# Designing an antibody Fv against an archaeal SprT-like protein

The site on this archaeal SprT-like domain-containing protein posed a problem of mixed chemistry. Its largely helical surface placed leucine, methionine, valine and phenylalanine beside charged residues and histidines. A binder had to cover the nonpolar groups while compensating any polar groups that it stripped of water.

Target sequence: MRDQQWLIDRLDHMWMLLFPDIERKNTVVIRWKGKWKNKFGHIKMLKNKDTEIVVNALLAHEEVPEGMIDATIAHELVHYMHGFQSPHPRLYKHPHAGGIVTRELKRRGFGHVLVVEREFLKNDWYKLHRELTGQKPRSFLQKFFG

Starting antibody Fv: VH: QVQLQHSGGGLEQPGGSLRISCAASGFTLDDSAMSWVRQAPGKGLQWVSTINIAIGRTHYADSVRGRFTVSRDTSKNMVYLQMNSLRVEDTALYYCVKRDDVTLFWGQGTLVTVSS VL: DIQMTQSPATLSVSPGETVTLSCRASQSVLLALAWYRHKAGQAPMILVSGLNTRASGAPARFSGSGYGTEFTLTITSLQSEDFAVYYCLQYISYLWTFGQGTKVEVK

Co-folded model of the target and the binder:
């Protein structure tokens, strides 16, 4: 089951595999939160100076490929290494300008970790989000007159 | 398009040194990760080393760490494997390998023989 | 280190058969798994990598599947050039590991 301990273990695995050269300069915590339609995760420095990584809680559902969670974690770890919400030196003015996350993963030879995310977002995610959040189909009156 | 041309293989005695080379064409080494892989006679493939030129990192299998050094010359588009303190167990066909995002490009290899 | 275990070690089959080769990783390698064919005296031929990305020039009869720790290569309608040794390789990070190989031989 994709519980809290599973997510913690996944963070540690991804860090050891992909970013073993990047020091954890503070406490980094991770948790499930949210049901966002257009956001898979984020990184935030807390008031106590810990870094918090949040993964969209809907990604815990068994129909979501594990690769979505892996891609989300990898994305946030790139932000951490670039100094966003992190004690590391800030390397860029904006966290997403010019595709810097994708470029960093590709420079390190890890561009392949984003393949599942691209395919799932393109083909499956928005339908699954609607099903999991309980959104009803459009009214059949819209179908009749539309 | 991507081509990897090997050179520098040959015969050496145990304890000797040899440098093998890989000339790349069809891409530049600036943004590449390159690996050395070997196959001993009658054995499977074994990873030897990786150099990620873009981030300046090198990595080695335990069996060669401290004896082998991977390096590059980007002006000549070359990758090198300097092999010191050679052992009979290092006898193998050595390949350099380029990683693309989802595939690998593989040269023809160069033979290194270590025997007395 | 991540150990790769291939099965079976040897497969004796006839031309035209469909075969499935297996590769298991000791830890998750996500989708970073490639399959290649190697015949003596030739450079290895990359067949598929990632989820099921067929390399340029690889015949359509090769397909891959898997994520994480368990992967398969399927070869439909075996041809004469397919009697060779097949290897899996994980490349999730900078340290690569190879399976021991599966030899596909004519029955």
């Amino acid at each position: 089951m994709r519980d809290q301990q599973w997510l913690i273990d996944r963070l540690d695995h991804m860090w050891m595999l992909l970013f073993p050269d990047i020091e954890r300069k503070n406490t980094v915590v991770i948790r499930w939160k949210g049901k966002w339609k257009n956001k898979f995760g984020h990184i935030k420095m807390l008031k106590n100076k810990d870094t918090e990584i949040v993964v969209n809680a809907l990604l815990a559902h068994e129909e979501v490929p594990e690769g979505m969670i892996d891609a989300t974690i990898a994305h946030e770890l790139v932000h951490y290494m670039h100094g966003f919400q992190s004690p590391h030196p800030r390397l860029y003015k904006h966290p997403h300008a010019g595709g810097i996350v994708t470029r960093e993963l590709k420079r390190r030879g890890f561009g392949h970790v984003l393949v599942v995310e691209r395919e799932f977002l393109k083909n499956d995610w928005y339908k699954l989000h609607r099903e999991l959040t309980g959104q009803k189909p459009r009214s059949f009156l819209q179908k009749f007159f539309g | 398009q991507v081509q990897l041309q090997h050179s520098g293989g040959g015969l050496e005695q145990p304890g000797g040194s040899l440098r093998i080379s890989c000339a790349a064409s069809g891409f530049t080494l600036d943004d590449s990760a390159m690996s050395w892989v070997r196959q001993a006679p009658g054995k499977g493939l074994q990873w030897v080393s990786t150099i990620n030129i873009a981030i300046g990192r090198t990595h080695y299998a335990d069996s060669v760490r401290g004896r082998f050094t991977v390096s590059r010359d980007t002006s000549k588009n070359m990758v090198y494997l300097q092999m010191n303190s050679l052992r009979v167990e290092d006898t193998a066909l050595y390949y350099c390998v380029k990683r693309d995002d989802v595939t690998l490009f593989w040269g023809q290899g160069t033979l290194v023989t270590v025997s007395s | 280190d991540i150990q790769m275990t291939q099965s079976p070690a040897t497969l004796s089959v006839s031309p035209g058969e469909t075969v499935t080769l297996s590769c298991r990783a000791s830890q998750s390698v996500l989708l970073a798994l490639a399959w290649y064919r190697h015949k003596a005296g030739q450079a290895p031929m990359i067949l598929v990598s990632g989820l099921n990305t067929r390399a340029s020039g690889a015949p359509a009869r090769f397909s891959g599947s898997g994520y994480g720790t368990e992967f398969t290569l399927t070869i439909t309608s075996l041809q004469s050039e397919d009697f060779a040794v097949y290897y899996c390789l994980q490349y999730i990070s900078y340290l690569w590991t190879f399976g021991q190989g599966t030899k596909v031989e004519v029955k």

All structures and outcomes here came from computational prediction and may differ from real binding. Residues are numbered sequentially along each chain, with antibody positions marked heavy or light.

## 1. Light S93W

Light Ser93, in CDR-L3, only grazed target Leu17 and Phe110. Its replacement by tryptophan was disfavored by the calculation relative to the starting design. The indole packed against target Leu17, Leu18 and Phe110, while heavy Ala54 lost its backbone hydrogen bond to target Arg107. Accommodating so large a ring may have cost more than the added nonpolar contact returned.

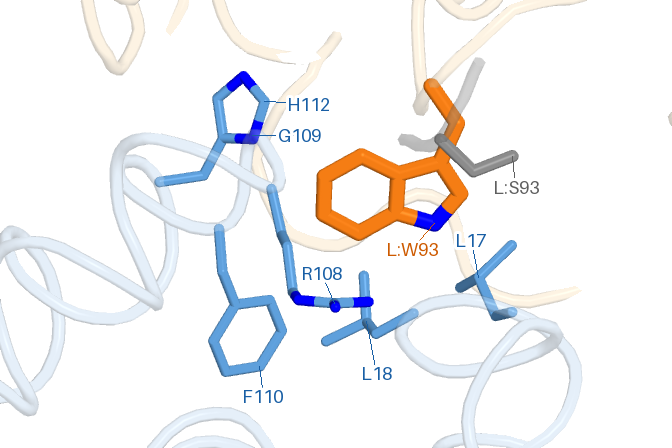
Light S93W is shown with target Leu17, Leu18 and Phe110, the old side chain in gray, the new one in orange and the target residues in blue. Dashes in these pictures mark polar contacts in a single prediction; only those that persist from model to model count as bonds in the text.

## 2. Heavy D101T

Threonine replaced heavy Asp101, a CDR-H3 residue that formed a salt bridge with target Lys106. Predicted binding was weaker than for the starting design. The antibody adopted a different pose, with the threonine just reaching target Leu17, Leu18 and Arg108. The charge pair had probably helped to fix the antibody's orientation.

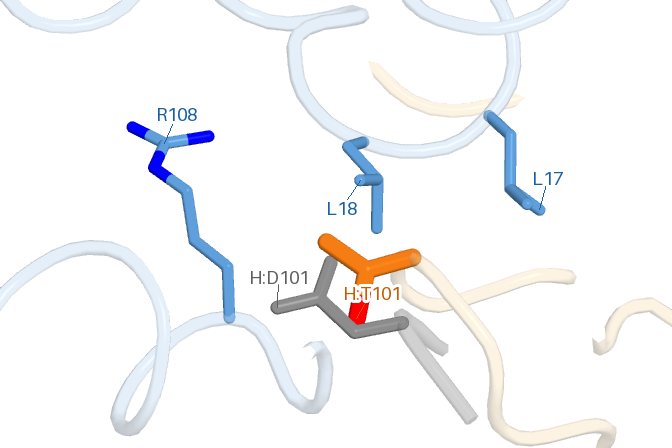
Heavy D101T is shown near target Leu17, Leu18 and Arg108, with the old binder laid onto the new pose.

## 3. Light S28Y

Light Ser28, in CDR-L1, made a backbone hydrogen bond to target His13. With tyrosine there, the variant was far inferior to the starting design by the score. The complex could not be placed reliably, so no contacts were available to explain the loss.

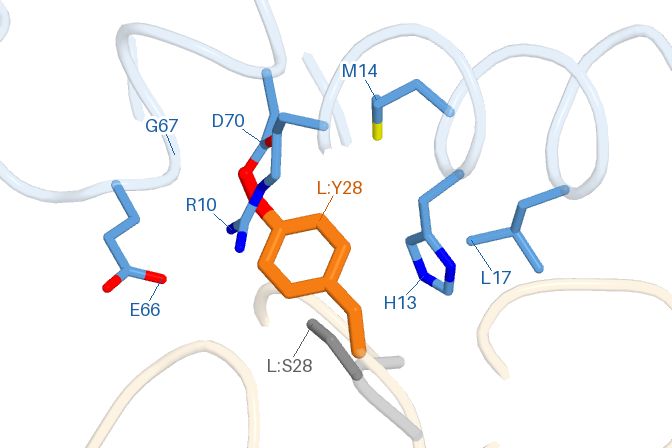
Light S28Y is shown with target Arg10, His13, Met14 and Leu17.

## 4. Heavy R57F + light S28W + light S93R + light Y94N

Heavy Arg57 formed a salt bridge with target Asp21, and light Ser28 bonded to target His13. Light Ser93 lay at the edge of target Leu17 and Phe110, and light Tyr94 brushed target Arg108. Substituting all four was predicted to be deleterious.

Light Trp28 packed against target Arg10 and His13, and light Arg93 against target Pro20 and Phe110, but heavy Phe57 and light Asn94 found no lasting partner. Light Leu30 moved from target Met14 and Asp70 to Leu17, and light Tyr67 lost contact with target Glu66. These losses may have outweighed the new packing, though no single substitution could be blamed.

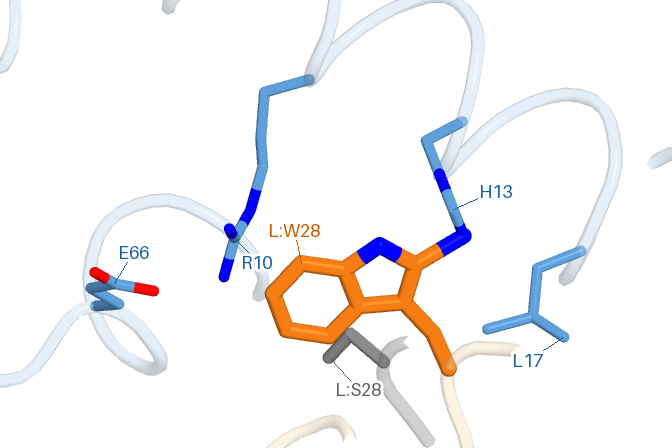
Light S28W is shown with target Arg10, His13, Leu17 and Glu66.

## 5. Heavy N52Y + heavy R99N + heavy D101Y + light L30Y

Heavy Asn52 and Arg99 hydrogen-bonded to the target backbone at Arg107 and Gly109, respectively. Heavy Asp101 paired with target Lys106, and light Leu30 rested on target Met14 and Asp70. The predicted effect of replacing them together was strongly negative, and the starting design remained the best so far. No dependable pose emerged, plausibly because three polar anchors had been changed at once.

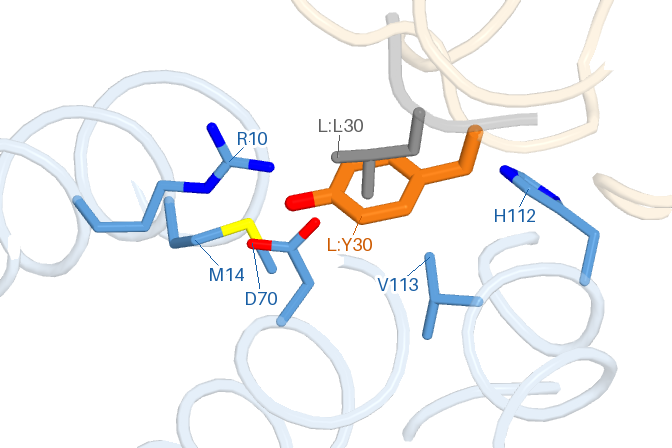
Light L30Y is shown near target Met14, Asp70 and His112, with the variant laid onto the earlier design's pose.

## 6. Light L30F

Light Leu30, which lay against target Met14 and Asp70, became phenylalanine. The calculation favored this variant, making it the best design so far. The ring kept both contacts and also reached target His13 and Phe110, suggesting that it covered the nonpolar patch more fully in this background.

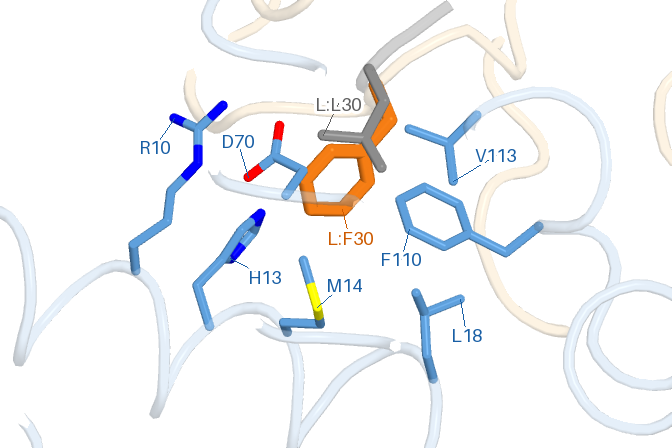
Light L30F is shown with target His13, Met14, Asp70 and Phe110.

## 7. Light N52F

In the design carrying light Phe30, phenylalanine replaced light Asn52, a CDR-L2 residue with no persistent target contact. Predicted binding was much weaker. The new ring did not engage the target either, so contacts did not explain the result. An effect on loop conformation was one possibility.

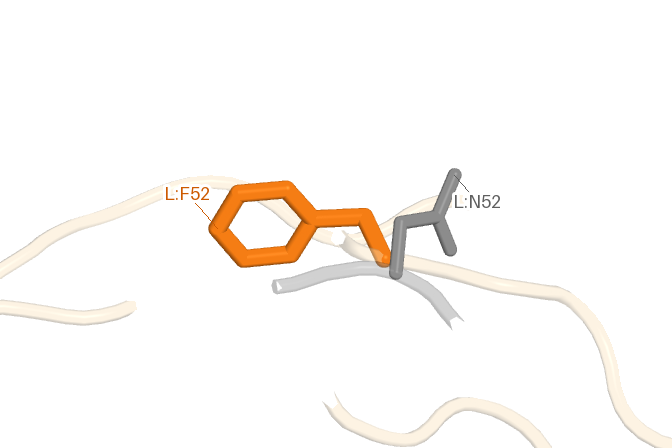
Light N52F is shown, with no target residue close enough to be drawn.

## 8. Heavy D31E + heavy N52E + light F30L + light S93D

In the best design so far, heavy Asp31 and Asn52 only skimmed target Arg107, and light Ser93 skimmed target Leu17. Light Phe30 covered target His13, Met14, Asp70 and Phe110. The four substitutions together were strongly disfavored by the calculation.

Neither glutamate held a target contact, light Leu30 kept only target Met14 and Asp70, and light Asp93 lay against target Phe110. Light Ser28 lost its hydrogen bond, and heavy Arg57 approached target Arg108. Repulsion between the arginines and a carboxylate against a nonpolar ring were plausible costs, but their shares could not be separated.

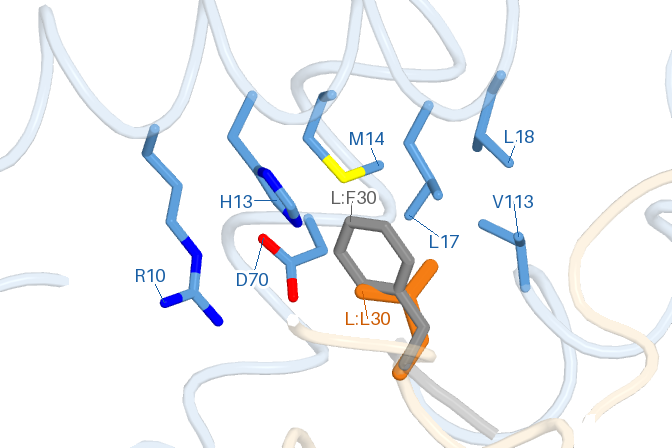
Light F30L is shown with target His13, Met14, Leu17 and Asp70.

## 9. Light L31S + light T53S + light I92V + light S93G

Light Leu31 packed against target His112, and light Ile92 against target Leu17 and Leu18. Light Ser93 made marginal contact with target Leu17, while light Thr53 had no stable partner. Making all four smaller was predicted to be beneficial, and the substitutions were carried forward with light Phe30.

Light Ser31 stayed against target His112 and added a hydrogen bond to it. Light Val92 kept target Leu17, light Gly93 still grazed it, and light Ser53 remained unengaged. Heavy Asp101 gained packing with target Lys106 as heavy Ala54 lost packing with target Arg107. The new bond and reduced bulk may have improved the fit, but the credit belonged to the group.

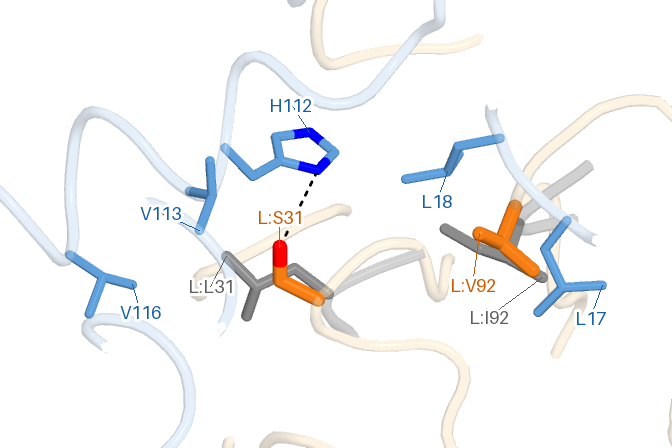
Light I92V and light L31S are shown with target Leu17, Leu18 and His112.

## 10. Light F30L

Light Phe30, still touching target His13, Met14, Asp70 and Phe110, was returned to leucine. Predicted binding was stronger, and this became the best design so far.

Leucine touched only target Met14 and Asp70, but the heavy chain's contacts changed too. Heavy Asn52 gained a hydrogen bond to the backbone of target Arg108, and heavy Ala54 gained packing and a backbone hydrogen bond with target Arg107. Heavy Ile55, Asp101 and Val102 each lost an interaction. Since the opposite substitution had been favored in variant 6, the preference at light position 30 apparently depended on its surroundings, perhaps because smaller neighbors let the Fv settle differently.

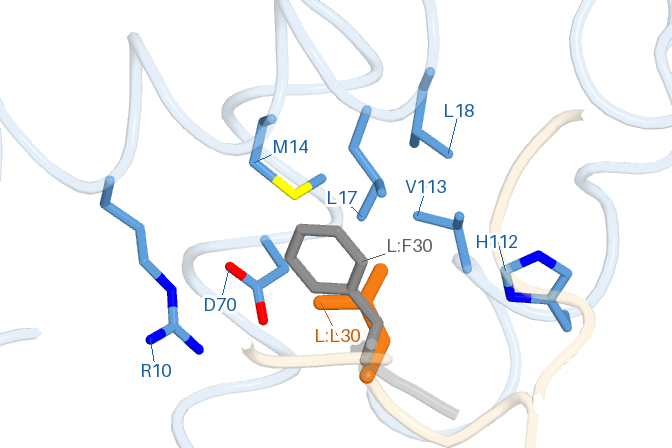
Light F30L is shown with target Met14, Leu17, Asp70 and His112.

## 11. Heavy R57A + heavy D101I + light Y91F + light Y94F

Heavy Arg57 lay against target Asp21, while heavy Asp101 paired with target Lys106 and touched Gly111. Light Tyr91 grazed target His112, and light Tyr94 covered target Pro20 and Phe110 and hydrogen-bonded to Arg108. The variant with all four made less polar was inferior by the score.

Heavy Ile101 and both phenylalanines preserved the earlier nonpolar contacts, but the salt bridge, the hydrogen bond and the contact with target Asp21 disappeared. The remaining packing seemed insufficient to cover these combined losses.

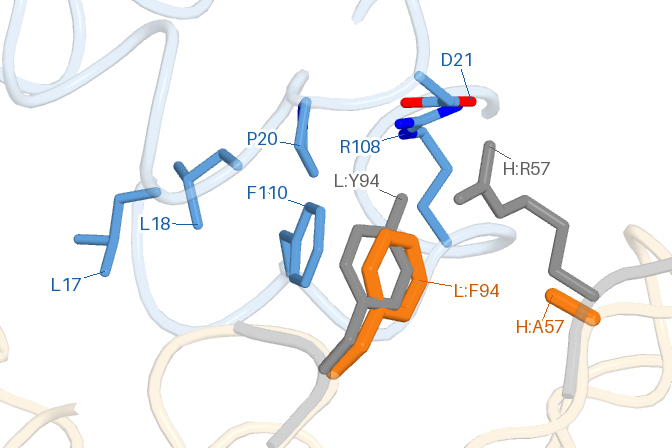
Light Y94F and heavy R57A are shown with target Pro20, Asp21, Arg108 and Phe110.

## 12. Heavy A54V + light Q27V + light S28R + light Y91V

Heavy Ala54 packed against target Arg107 and made a backbone hydrogen bond to it. Light Gln27 and Ser28 both engaged target His13, and light Tyr91 lightly touched target His112. The combined substitutions were predicted to be highly deleterious.

The pose shifted. Heavy Val54 kept only its packing, light Val27 lost contact, and light Val91 brushed target Arg108 and Gly109. Light Arg28 retained the bond to target His13 but sat near the like charge of target Arg10. Despite new packing elsewhere, the hydrogen bonds from heavy Asn52 and Arg99 and the salt bridge from heavy Asp101 were lost. Repulsion and altered shape may both have contributed.

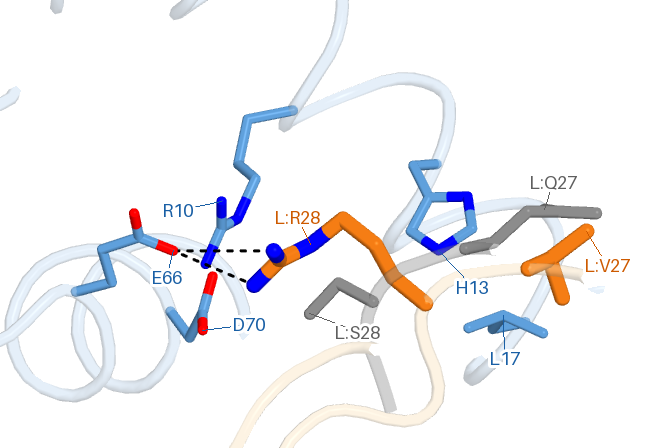
Light S28R and light Q27V are shown with target Arg10, His13 and Leu17.

## 13. Light L51K

Lysine replaced light Leu51, which rested on target Val115 and Val116. The substitution was predicted to be neutral and was not retained. Lysine gave up the valines and made only glancing contact with target Glu119. Either the packing contributed little, or the nearby opposite charge offset its loss.

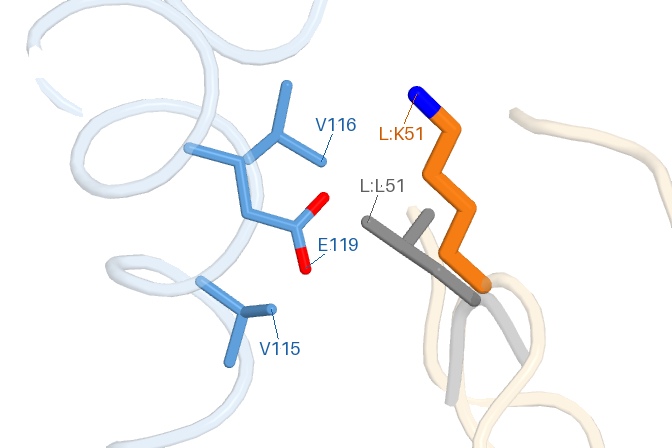
Light L51K is shown with target Val115, Val116 and Glu119.

## 14. Heavy R99Y

Heavy Arg99 lay against target Gly109 and hydrogen-bonded to its backbone. Substituting tyrosine had a negative predicted effect. The ring scarcely reached the glycine, and the bond was gone. A flexible arginine with several hydrogen-bond donors was probably better suited to this exposed backbone.

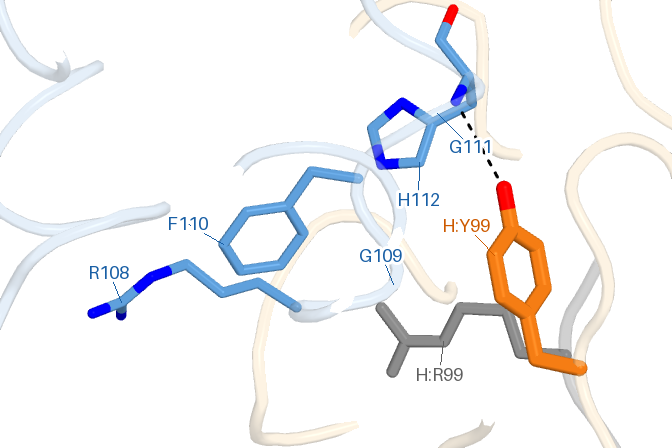
Heavy R99Y is shown with target Arg108, Gly109 and Phe110.

## 15. Heavy A54W

Heavy Ala54, with its packing and backbone hydrogen bond to target Arg107, became tryptophan. Predicted binding was essentially unchanged, and alanine was kept. The indole lay against target Arg107, but the backbone bond disappeared, as did the bond from light Tyr94 to target Arg108. The larger surface may have compensated, or those bonds may have mattered little.

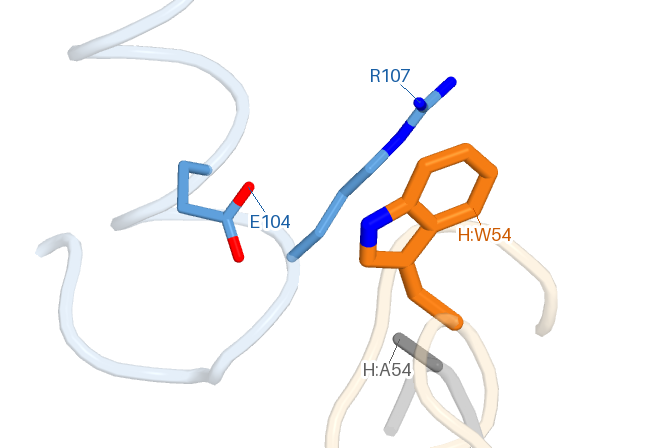
Heavy A54W is shown with target Glu104 and Arg107.

## The resulting design and the target's preferences

Variant 10 was the best overall and was far superior to the start by the score, with a confidently predicted interface. Because light position 30 had reverted, its net substitutions were L31S + T53S + I92V + S93G, all in the light chain.

Final antibody Fv: VH: QVQLQHSGGGLEQPGGSLRISCAASGFTLDDSAMSWVRQAPGKGLQWVSTINIAIGRTHYADSVRGRFTVSRDTSKNMVYLQMNSLRVEDTALYYCVKRDDVTLFWGQGTLVTVSS VL: DIQMTQSPATLSVSPGETVTLSCRASQSVLSALAWYRHKAGQAPMILVSGLNSRASGAPARFSGSGYGTEFTLTITSLQSEDFAVYYCLQYVGYLWTFGQGTKVEVK

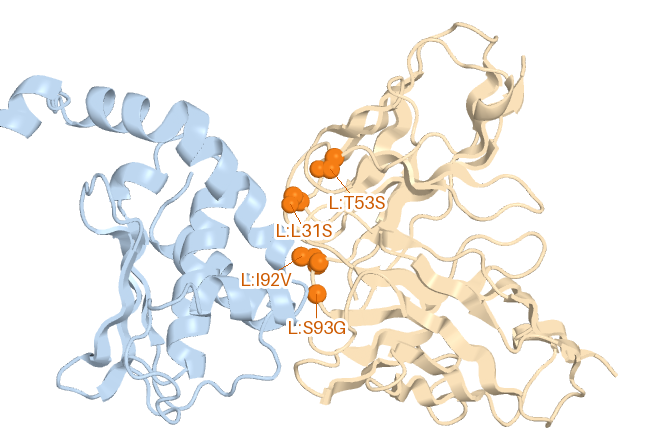
The whole final complex is shown with the target in pale blue, the binder in pale orange and the side chains that differ from the start as orange spheres.

On the heavy chain, the predictions favored polar anchors along target Lys106 to Gly109. Single substitutions supported an acidic residue at heavy 101 for target Lys106 and a long hydrogen-bond donor at heavy 99 for the backbone of target Gly109. Heavy Asn52, Ala54 and Ile55 met target Arg107 and Arg108, and heavy 54 also tolerated tryptophan.

On the light chain, they favored moderately sized nonpolar residues, with Leu30 on target Met14 and Val92 on target Leu17, alongside Ser31 bonding to target His112 and a minimal side chain at light 93. The smaller residues were supported only as a set, and the choice of leucine or phenylalanine at light 30 depended on that set. Light Ser28 held target His13, light Tyr94 covered target Pro20 and Phe110, and light Tyr67, a framework residue never varied, bonded to target Asp70.

The predictions argued against large aromatics at light 28, 52 and 93 and against removing the charged CDR-H3 anchors. Less directly, they also argued against bringing arginine close to target Arg10 or Arg108. Additional packing alone was an unreliable guide to stronger predicted binding.